Q: The target is a response regulator transcription factor from Streptomyces kaniharaensis.

Target sequence: MVTLTSRQQQILRLVAEGHTNAAIGRRLNITEQAAGSAVARLLAKLGARDRANLVHIAHQHRLLTHVECGTHNGYRRHQKRREPACTDCREAERIHSAIRRAQTRRAA

Starting antibody Fv, with heavy (H:) and light (L:) chains each numbered sequentially: VH: QVQLQESGPGLVKPSETLSLTCTVSGGSVNSDESSWIRQPPGKGLEWIGYISAIEFTSYNPSLRSRVTISVDTSKNQFSLKLSSVTAADTAVYYCARLAEDDDNPFGIRVIWGQGTMVTVSS VL: DIQMTQSPSSLSASVGDRVTITCQASQDIGNLLNWYQQKPGKAPKLLIYDASNLQTGVPSRFSGSGSGTDFTFTISSLQPEDIATYYCQQFYNLTWTFGLGTKVDIK

The predicted pose of the binder on its target:
Amino acid sequence: MVTLTSRQQQILRLVAEGHTNAAIGRRLNITEQAAGSAVARLLAKLGARDRANLVHIAHQHRLLTHVECGTHNGYRRHQKRREPACTDCREAERIHSAIRRAQTRRAA
Amino acid sequence: QVQLQESGPGLVKPSETLSLTCTVSGGSVNSDESSWIRQPPGKGLEWIGYISAIEFTSYNPSLRSRVTISVDTSKNQFSLKLSSVTAADTAVYYCARLAEDDDNPFGIRVIWGQGTMVTVSS
Amino acid sequence: DIQMTQSPSSLSASVGDRVTITCQASQDIGNLLNWYQQKPGKAPKLLIYDASNLQTGVPSRFSGSGSGTDFTFTISSLQPEDIATYYCQQFYNLTWTFGLGTKVDIK
């Protein structure tokens, strides 16, 4: 199974969502050139010819599904697809809810 | 960290196949791209090829017909085979990996093995 | 196939001199170029990545610039420990190519 770092997963997700290197740079608070170099290194890591091929390879290896797992947004995406949430997404939602409850008690 | 160690025969006969192994420790062989580079005595660095995390291979065009790079995840190793060797293939052979810099999340490190001398001689 | 033309092949300079090495790529490679230092009997050491970024732990007298096809590596004030051979290396389009190297010596 191919393993991506957290940073590589962030870059992959943003590429798959159609963001330019400039937009990736703004979202991650890095330069456009740094984003471009990070995308180029991810292409090399996965043997992808270009960004479209990268997204195709990522789907073949289920790397985009894993990028969305373990987050509140991943939990909501399972709900939108009317499918069971994975273990990581259920744990992330449990933690998210606990934080919200703690914040509500402080405000009250 | 990740460390690399080349191993294999130091002497190979002409027309035979040169076979080297690089053992990865402190990390997984399939987490990053893995490369072979060589340097003939007194000459510059020559890239041989790399194998990606999904086992995609890319080779130096001048060597491609003779080169195979492969991975064995059960042994945490990647390997080089170079067929039909001649004296021109005498060189120090390095394995290398490109990794993210632990201290700079958009920086890199290139991790090199110590190199192993392979002599092609009768 | 991307070729890298590195020059000069060798140079001698005095301690404190500014040293400049160039690489020219046979096609536009953006900023996808690294610079390495290699001392005799040792594996190469990465100094500059992505044309201009100084690797962690590398002295600030080393720098790189350029994009596209023309790249420059500079040592602002040459030190005795900088005696080595320097290589550029492109990594565009899933291949690597090293320049032929520049041997730097002290007069």

A: Every structure and outcome here is computed by prediction, and none is measured in an experiment.

Q: What does H:N30→S do in CDR-H1?

A: The prediction is essentially unchanged. Asparagine and serine both only graze target M1, which suggests that this position matters little. H:F106 picks up packing against target A38, but the starting design remains the template, the best design so far, on which each step builds.

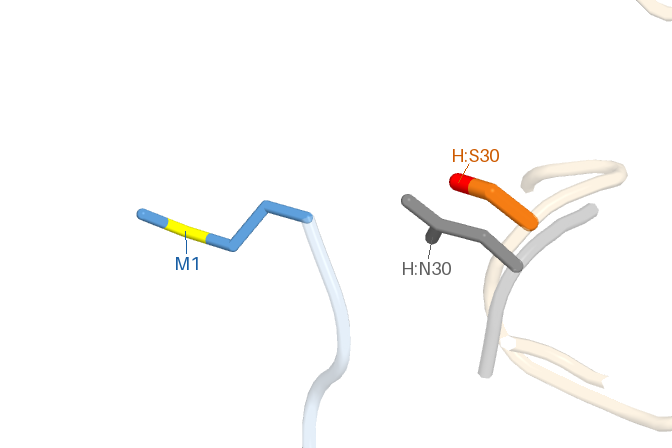
H:N30→S beside target M1, with the old side chain in gray, the new one in orange and target residues in blue. Here and below, any dashes link polar atoms that lie close in one sampled model; the text goes by what most predictions agree on, which may be fewer bonds.

Q: And L:G30→R in CDR-L1?

A: It brings a predicted gain and joins the template. Glycine has no lasting target contact, whereas arginine brushes target N21, G36 and A40, and neighbouring L:N31 now rests against target Q33. The long, polar side chain may extend the rim of the interface.

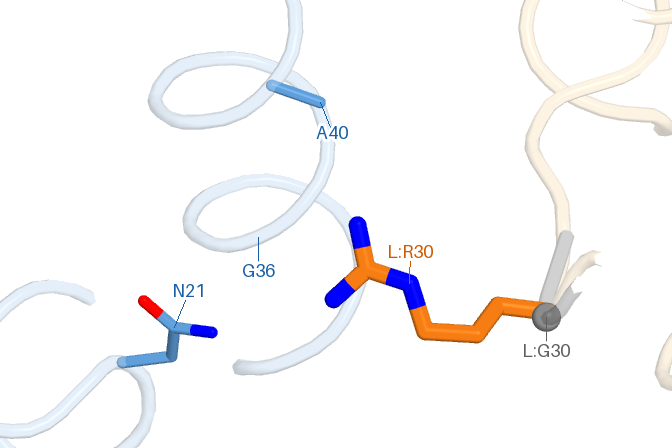
L:G30→R with target N21, G36 and A40.

Q: How does H:S31→D fare in CDR-H1?

A: It is predicted to be neutral, so serine stays. Either residue hydrogen-bonds to target K45 through its own backbone, which may be why the side chain makes little difference. Elsewhere, L:L94 gains packing with target A48, while L:N31 loses it with Q33.

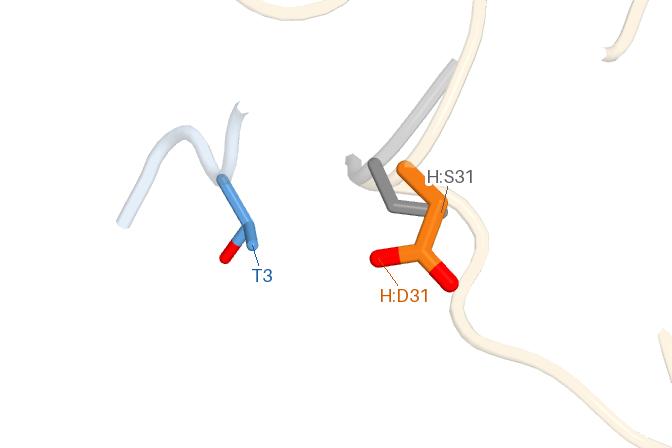
H:S31→D near target T3.

Q: What about H:S52→Y in CDR-H2 together with L:F91→W in CDR-L3?

A: The pair causes a large predicted loss. In the template, H:S52 lightly touches the target stretch from A44 to G47, and L:F91 skims target R41. The variant cannot be placed reliably on the target. Larger rings may crowd these sites, but this step cannot separate the mutations.

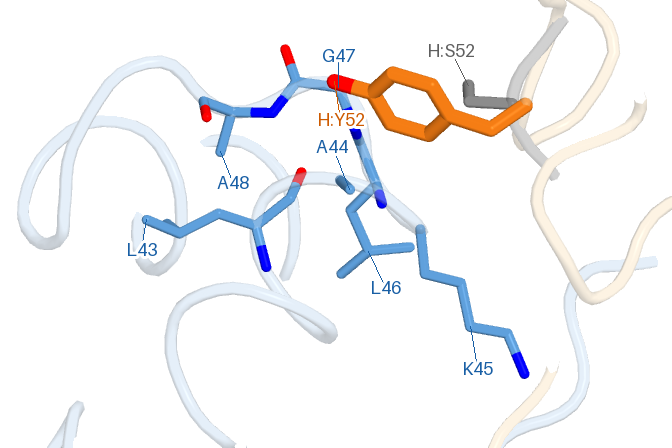
H:S52→Y, with the variant laid onto the template's pose beside target L43 to A48.

Q: What happens with L:Y49→W in the framework plus L:L94→Y in CDR-L3?

A: This is also a large predicted loss. L:Y49 has no consistent target contact, while L:L94 lies against target A44. With no trustworthy pose for the variant, there are no new contacts to compare. Tyrosine may fit poorly where leucine sits, though the tryptophan could contribute.

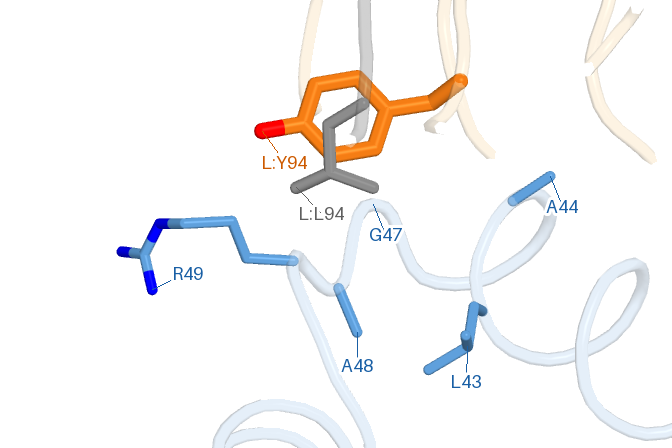
L:L94→Y with target L43, A44, G47, A48 and R49.

Q: And H:I108→W in CDR-H3?

A: A large predicted loss follows, so isoleucine stays. Both side chains lean on target R41, and the contacts do not explain the drop. One possibility is that the bulky indole is hard for the loop to accommodate.

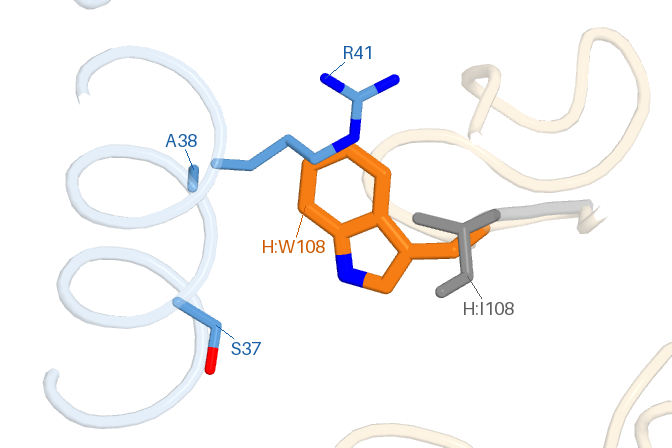
H:I108→W with target S37, A38 and R41.

Q: What does H:S52→N do?

A: It gives a predicted loss. Where serine makes only light contact, asparagine hydrogen-bonds to the backbone of target A44 and K45 and presses against K45. However, neighbouring H:A53 loses its backbone-to-backbone hydrogen bond with K45. The new bonds seem not to repay the disturbance to that close pairing.

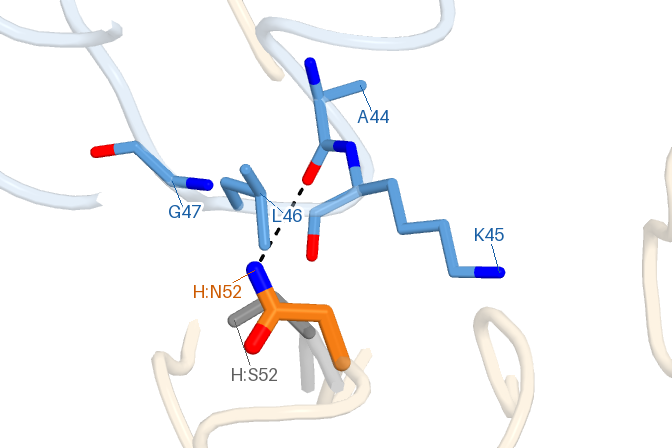
H:S52→N with target A44, K45, L46 and G47.

Q: How about L:R30→I?

A: The result is a predicted loss, and arginine is kept. Isoleucine gives up the light contacts with target N21, G36 and A40, although L:L94 gains packing with target A48. Since glycine also falls short, arginine's reach or charge probably matters here.

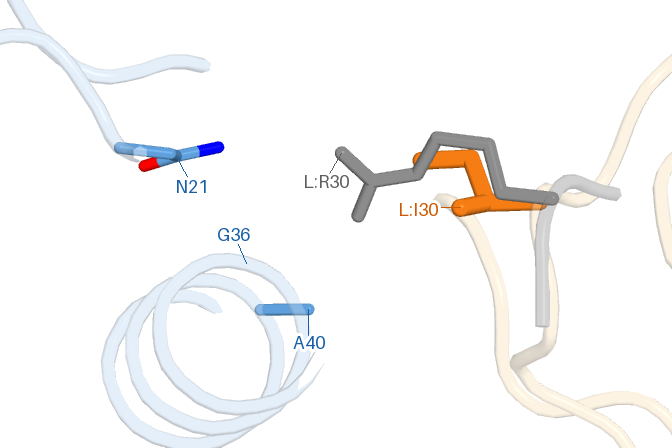
L:R30→I with target N21, G36 and A40.

Q: What does L:L94→F do on its own?

A: It produces a large predicted loss. Leucine sits against target A44, but with phenylalanine the binder finds no dependable placement. This single mutation suggests that a rigid aromatic ring does not suit the site, consistent with the earlier tyrosine variant.

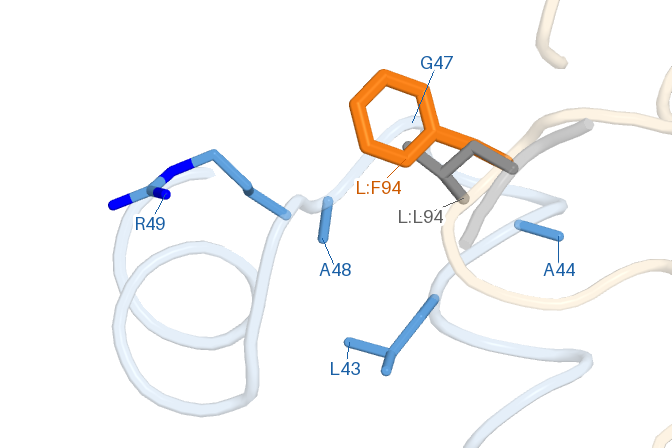
L:L94→F with target L43, A44, G47, A48 and R49.

Q: And H:F56→I in CDR-H2?

A: This is a predicted gain, and the variant becomes the template. Isoleucine keeps phenylalanine's contact with target G47 and adds target I57. H:S52 now nestles against target L46 and hydrogen-bonds to its backbone, while H:E33 meets target K45. The smaller, branched side chain may let the loop seat more closely. The gain comes despite lost hydrogen bonds from H:S31 to target K45 and H:E100 to T5, and lost packing of L:L32 against S37.

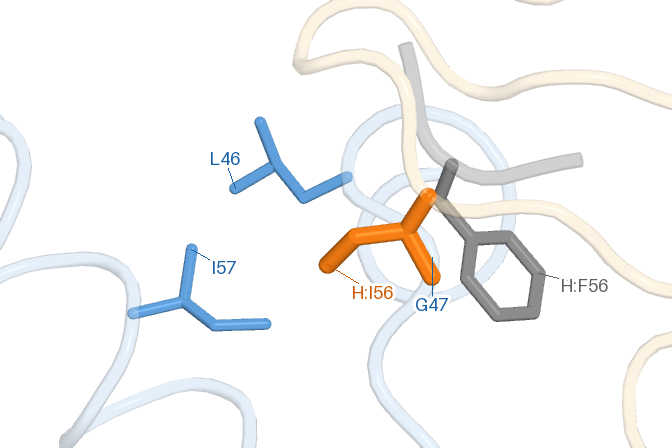
H:F56→I with target L46, G47 and I57.

Q: What comes of pairing H:N30→G with H:I108→T?

A: Together they give a large predicted loss. Position H:30 stays in faint contact with target M1 and V2, while threonine only grazes target R41, which isoleucine lies against. R41 trades its salt bridge with L:D50 for one with H:E33. H:S31 regains its bond to target K45, but H:S52 loses its bond to L46. The rearrangement may be costly, though neither mutation is isolated.

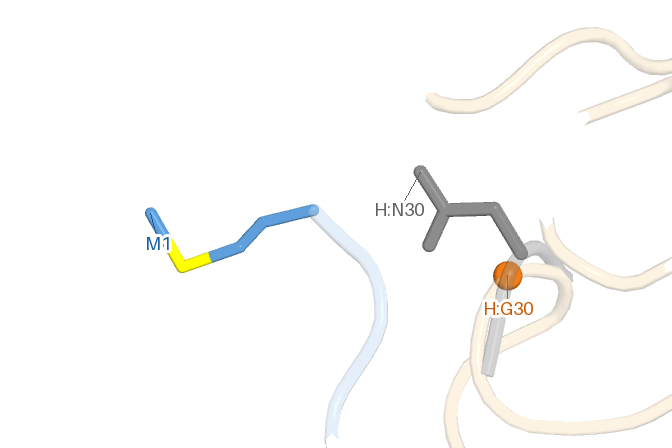
H:N30→G beside target M1.

Q: What about L:D50→I in CDR-L2 with L:L94→V?

A: That step ends in a predicted loss. Isoleucine cannot form aspartate's salt bridge to target R41 and makes no stable target contact. Valine retains leucine's packing with target G47, A48 and R49 but misses A44. R41 now pairs with H:E33 and H:E100 and loses its packing with H:I108. Those substitute salt bridges apparently do not offset the combined changes.

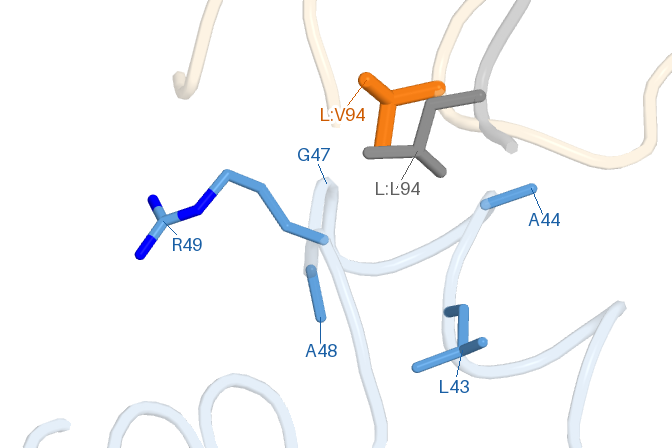
L:L94→V with target L43, A44, G47, A48 and R49.

Q: How do H:I108→P and, in CDR-L3, L:T95→P fare together?

A: They yield a predicted gain, and both enter the template. Isoleucine's packing with target R41 disappears, and neither proline holds a target contact, nor does the old threonine. H:S31 recovers its backbone bond to target K45, H:D32 exchanges its K45 salt bridge for packing, and H:E33 eases off K45. H:Y50 gains packing with target G47 but loses its hydrogen bond to A44. These trades do not clearly explain the gain. Proline restricts the backbone, so either mutation may favor a useful loop shape.

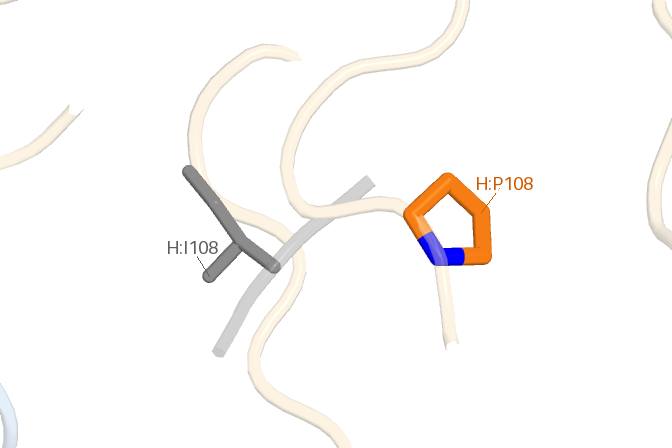
H:I108→P, with the old binder laid onto the new pose and no target residue close enough to draw.

Q: What does H:E33→I do in CDR-H1?

A: It leads to a large predicted loss. Glutamate only brushes target A44 and K45, whereas isoleucine packs against both. Contacts shift elsewhere too: H:D32 returns to a salt bridge with K45, and H:D101 loses its packing with target R41. An acidic side chain may suit this basic neighbourhood better than a hydrophobic one, even with little direct contact.

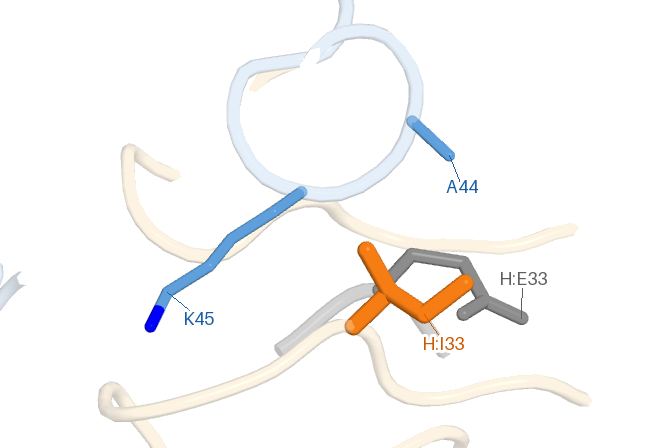
H:E33→I with target A44 and K45.

Q: And H:I56→F combined with H:D103→Y in CDR-H3?

A: The predicted loss is large. Phenylalanine keeps target G47 but drops I57, and position H:103 moves from target T5 to R7. H:Y50 also loses its packing with target A44 and G47, though it regains a hydrogen bond to A44. Undoing the earlier gain at H:56 probably contributes, but the tyrosine's share is unknown.

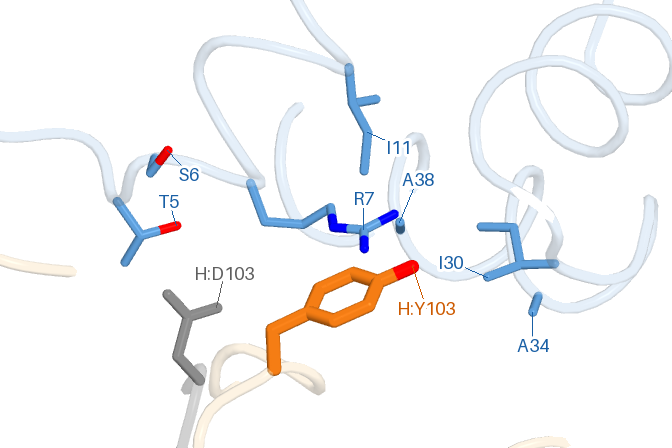
H:D103→Y with nearby target residues, including T5, S6 and R7.

Q: What happens with L:L32→I in CDR-L1 and L:D50→A?

A: A large predicted loss results, and the binder shifts on the target. L:I32 keeps leucine's contact with target A40 but not S37. Alanine only skims S37, giving up aspartate's hydrogen bond to it and the salt bridge to target R41. Losing these polar links is a plausible cause, although the changed branching at L:32 may also matter.

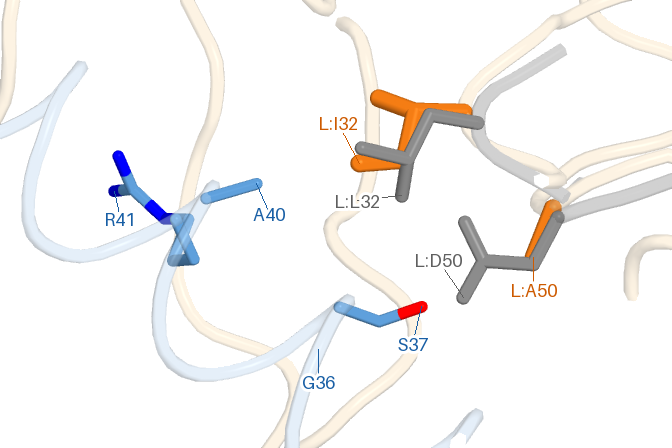
L:L32→I and L:D50→A with target G36, S37, A40 and R41.

Q: How does H:S52→L fare?

A: It shows a large predicted loss. Serine fits against target L46 and hydrogen-bonds to its backbone, while the leucine variant has no reliable pose. Leucine is larger and lacks a hydroxyl, so it probably crowds the site while forfeiting that bond.

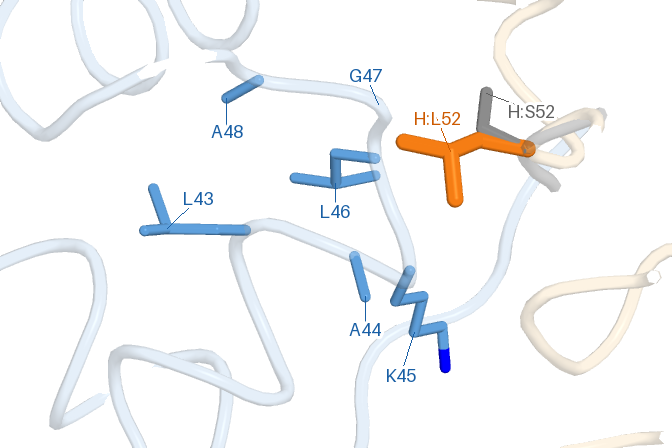
H:S52→L, with the variant laid onto the template's pose beside target L43 to A48.

Q: And H:S52→I?

A: Again there is a large predicted loss, and serine stays. Its contacts with target L46 give way to an uncertain placement. Along with the asparagine, leucine and tyrosine variants, this suggests there is room only for a small side chain against the target backbone.

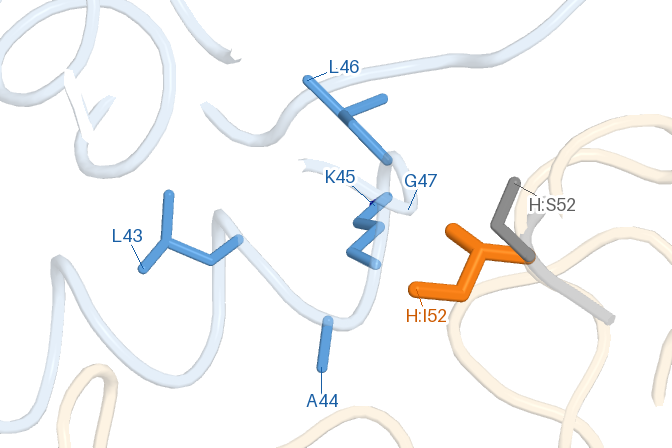
H:S52→I, with the variant laid onto the template's pose beside target L43 to G47.

Q: Which design is best overall?

A: The template carrying L:G30→R, H:F56→I, H:I108→P and L:T95→P is best, with a large predicted gain over the start and a confidently modelled interface.

Its sequence is: VH: QVQLQESGPGLVKPSETLSLTCTVSGGSVNSDESSWIRQPPGKGLEWIGYISAIEITSYNPSLRSRVTISVDTSKNQFSLKLSSVTAADTAVYYCARLAEDDDNPFGPRVIWGQGTMVTVSS VL: DIQMTQSPSSLSASVGDRVTITCQASQDIRNLLNWYQQKPGKAPKLLIYDASNLQTGVPSRFSGSGSGTDFTFTISSLQPEDIATYYCQQFYNLPWTFGLGTKVDIK

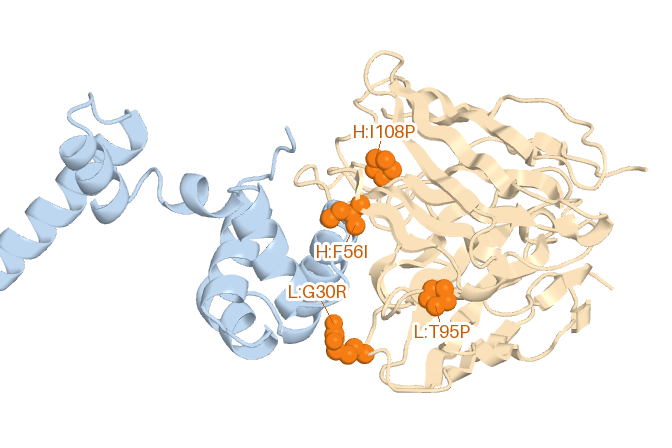
The final complex, with the target in pale blue, the binder in pale orange and side chains that differ from the start as orange spheres.

Q: What does this target want from a binder?

A: The predictions favor a close fit around target A44 to G47, where a helix runs into a loop. H:S31 and H:A53 make backbone hydrogen bonds to K45, a small, polar serine at H:52 bonds to L46, and the rings of H:Y50 and L:W96 cover A44. Alongside, branched hydrophobic side chains fit well: H:I54 against target V2, L46 and H61, and H:I56 against G47 and I57.

On the target helix bearing S37, A40 and R41, the favored design uses an acidic L:D50 for a hydrogen bond and a salt bridge, with packing from L:L32 and L:F91. The predictions also prefer a long arginine at L:30, glutamate over isoleucine at H:33, and prolines at H:108 and L:95, judged as a pair.

They disfavor larger side chains at H:52, aromatic rings at L:94 or H:56, and tryptophan at H:108. Removing the acid at L:50 also looks unfavorable, though that evidence comes only from paired mutations. Added contacts alone do not ensure a predicted gain, and preserving the fit against the target backbone appears to matter more.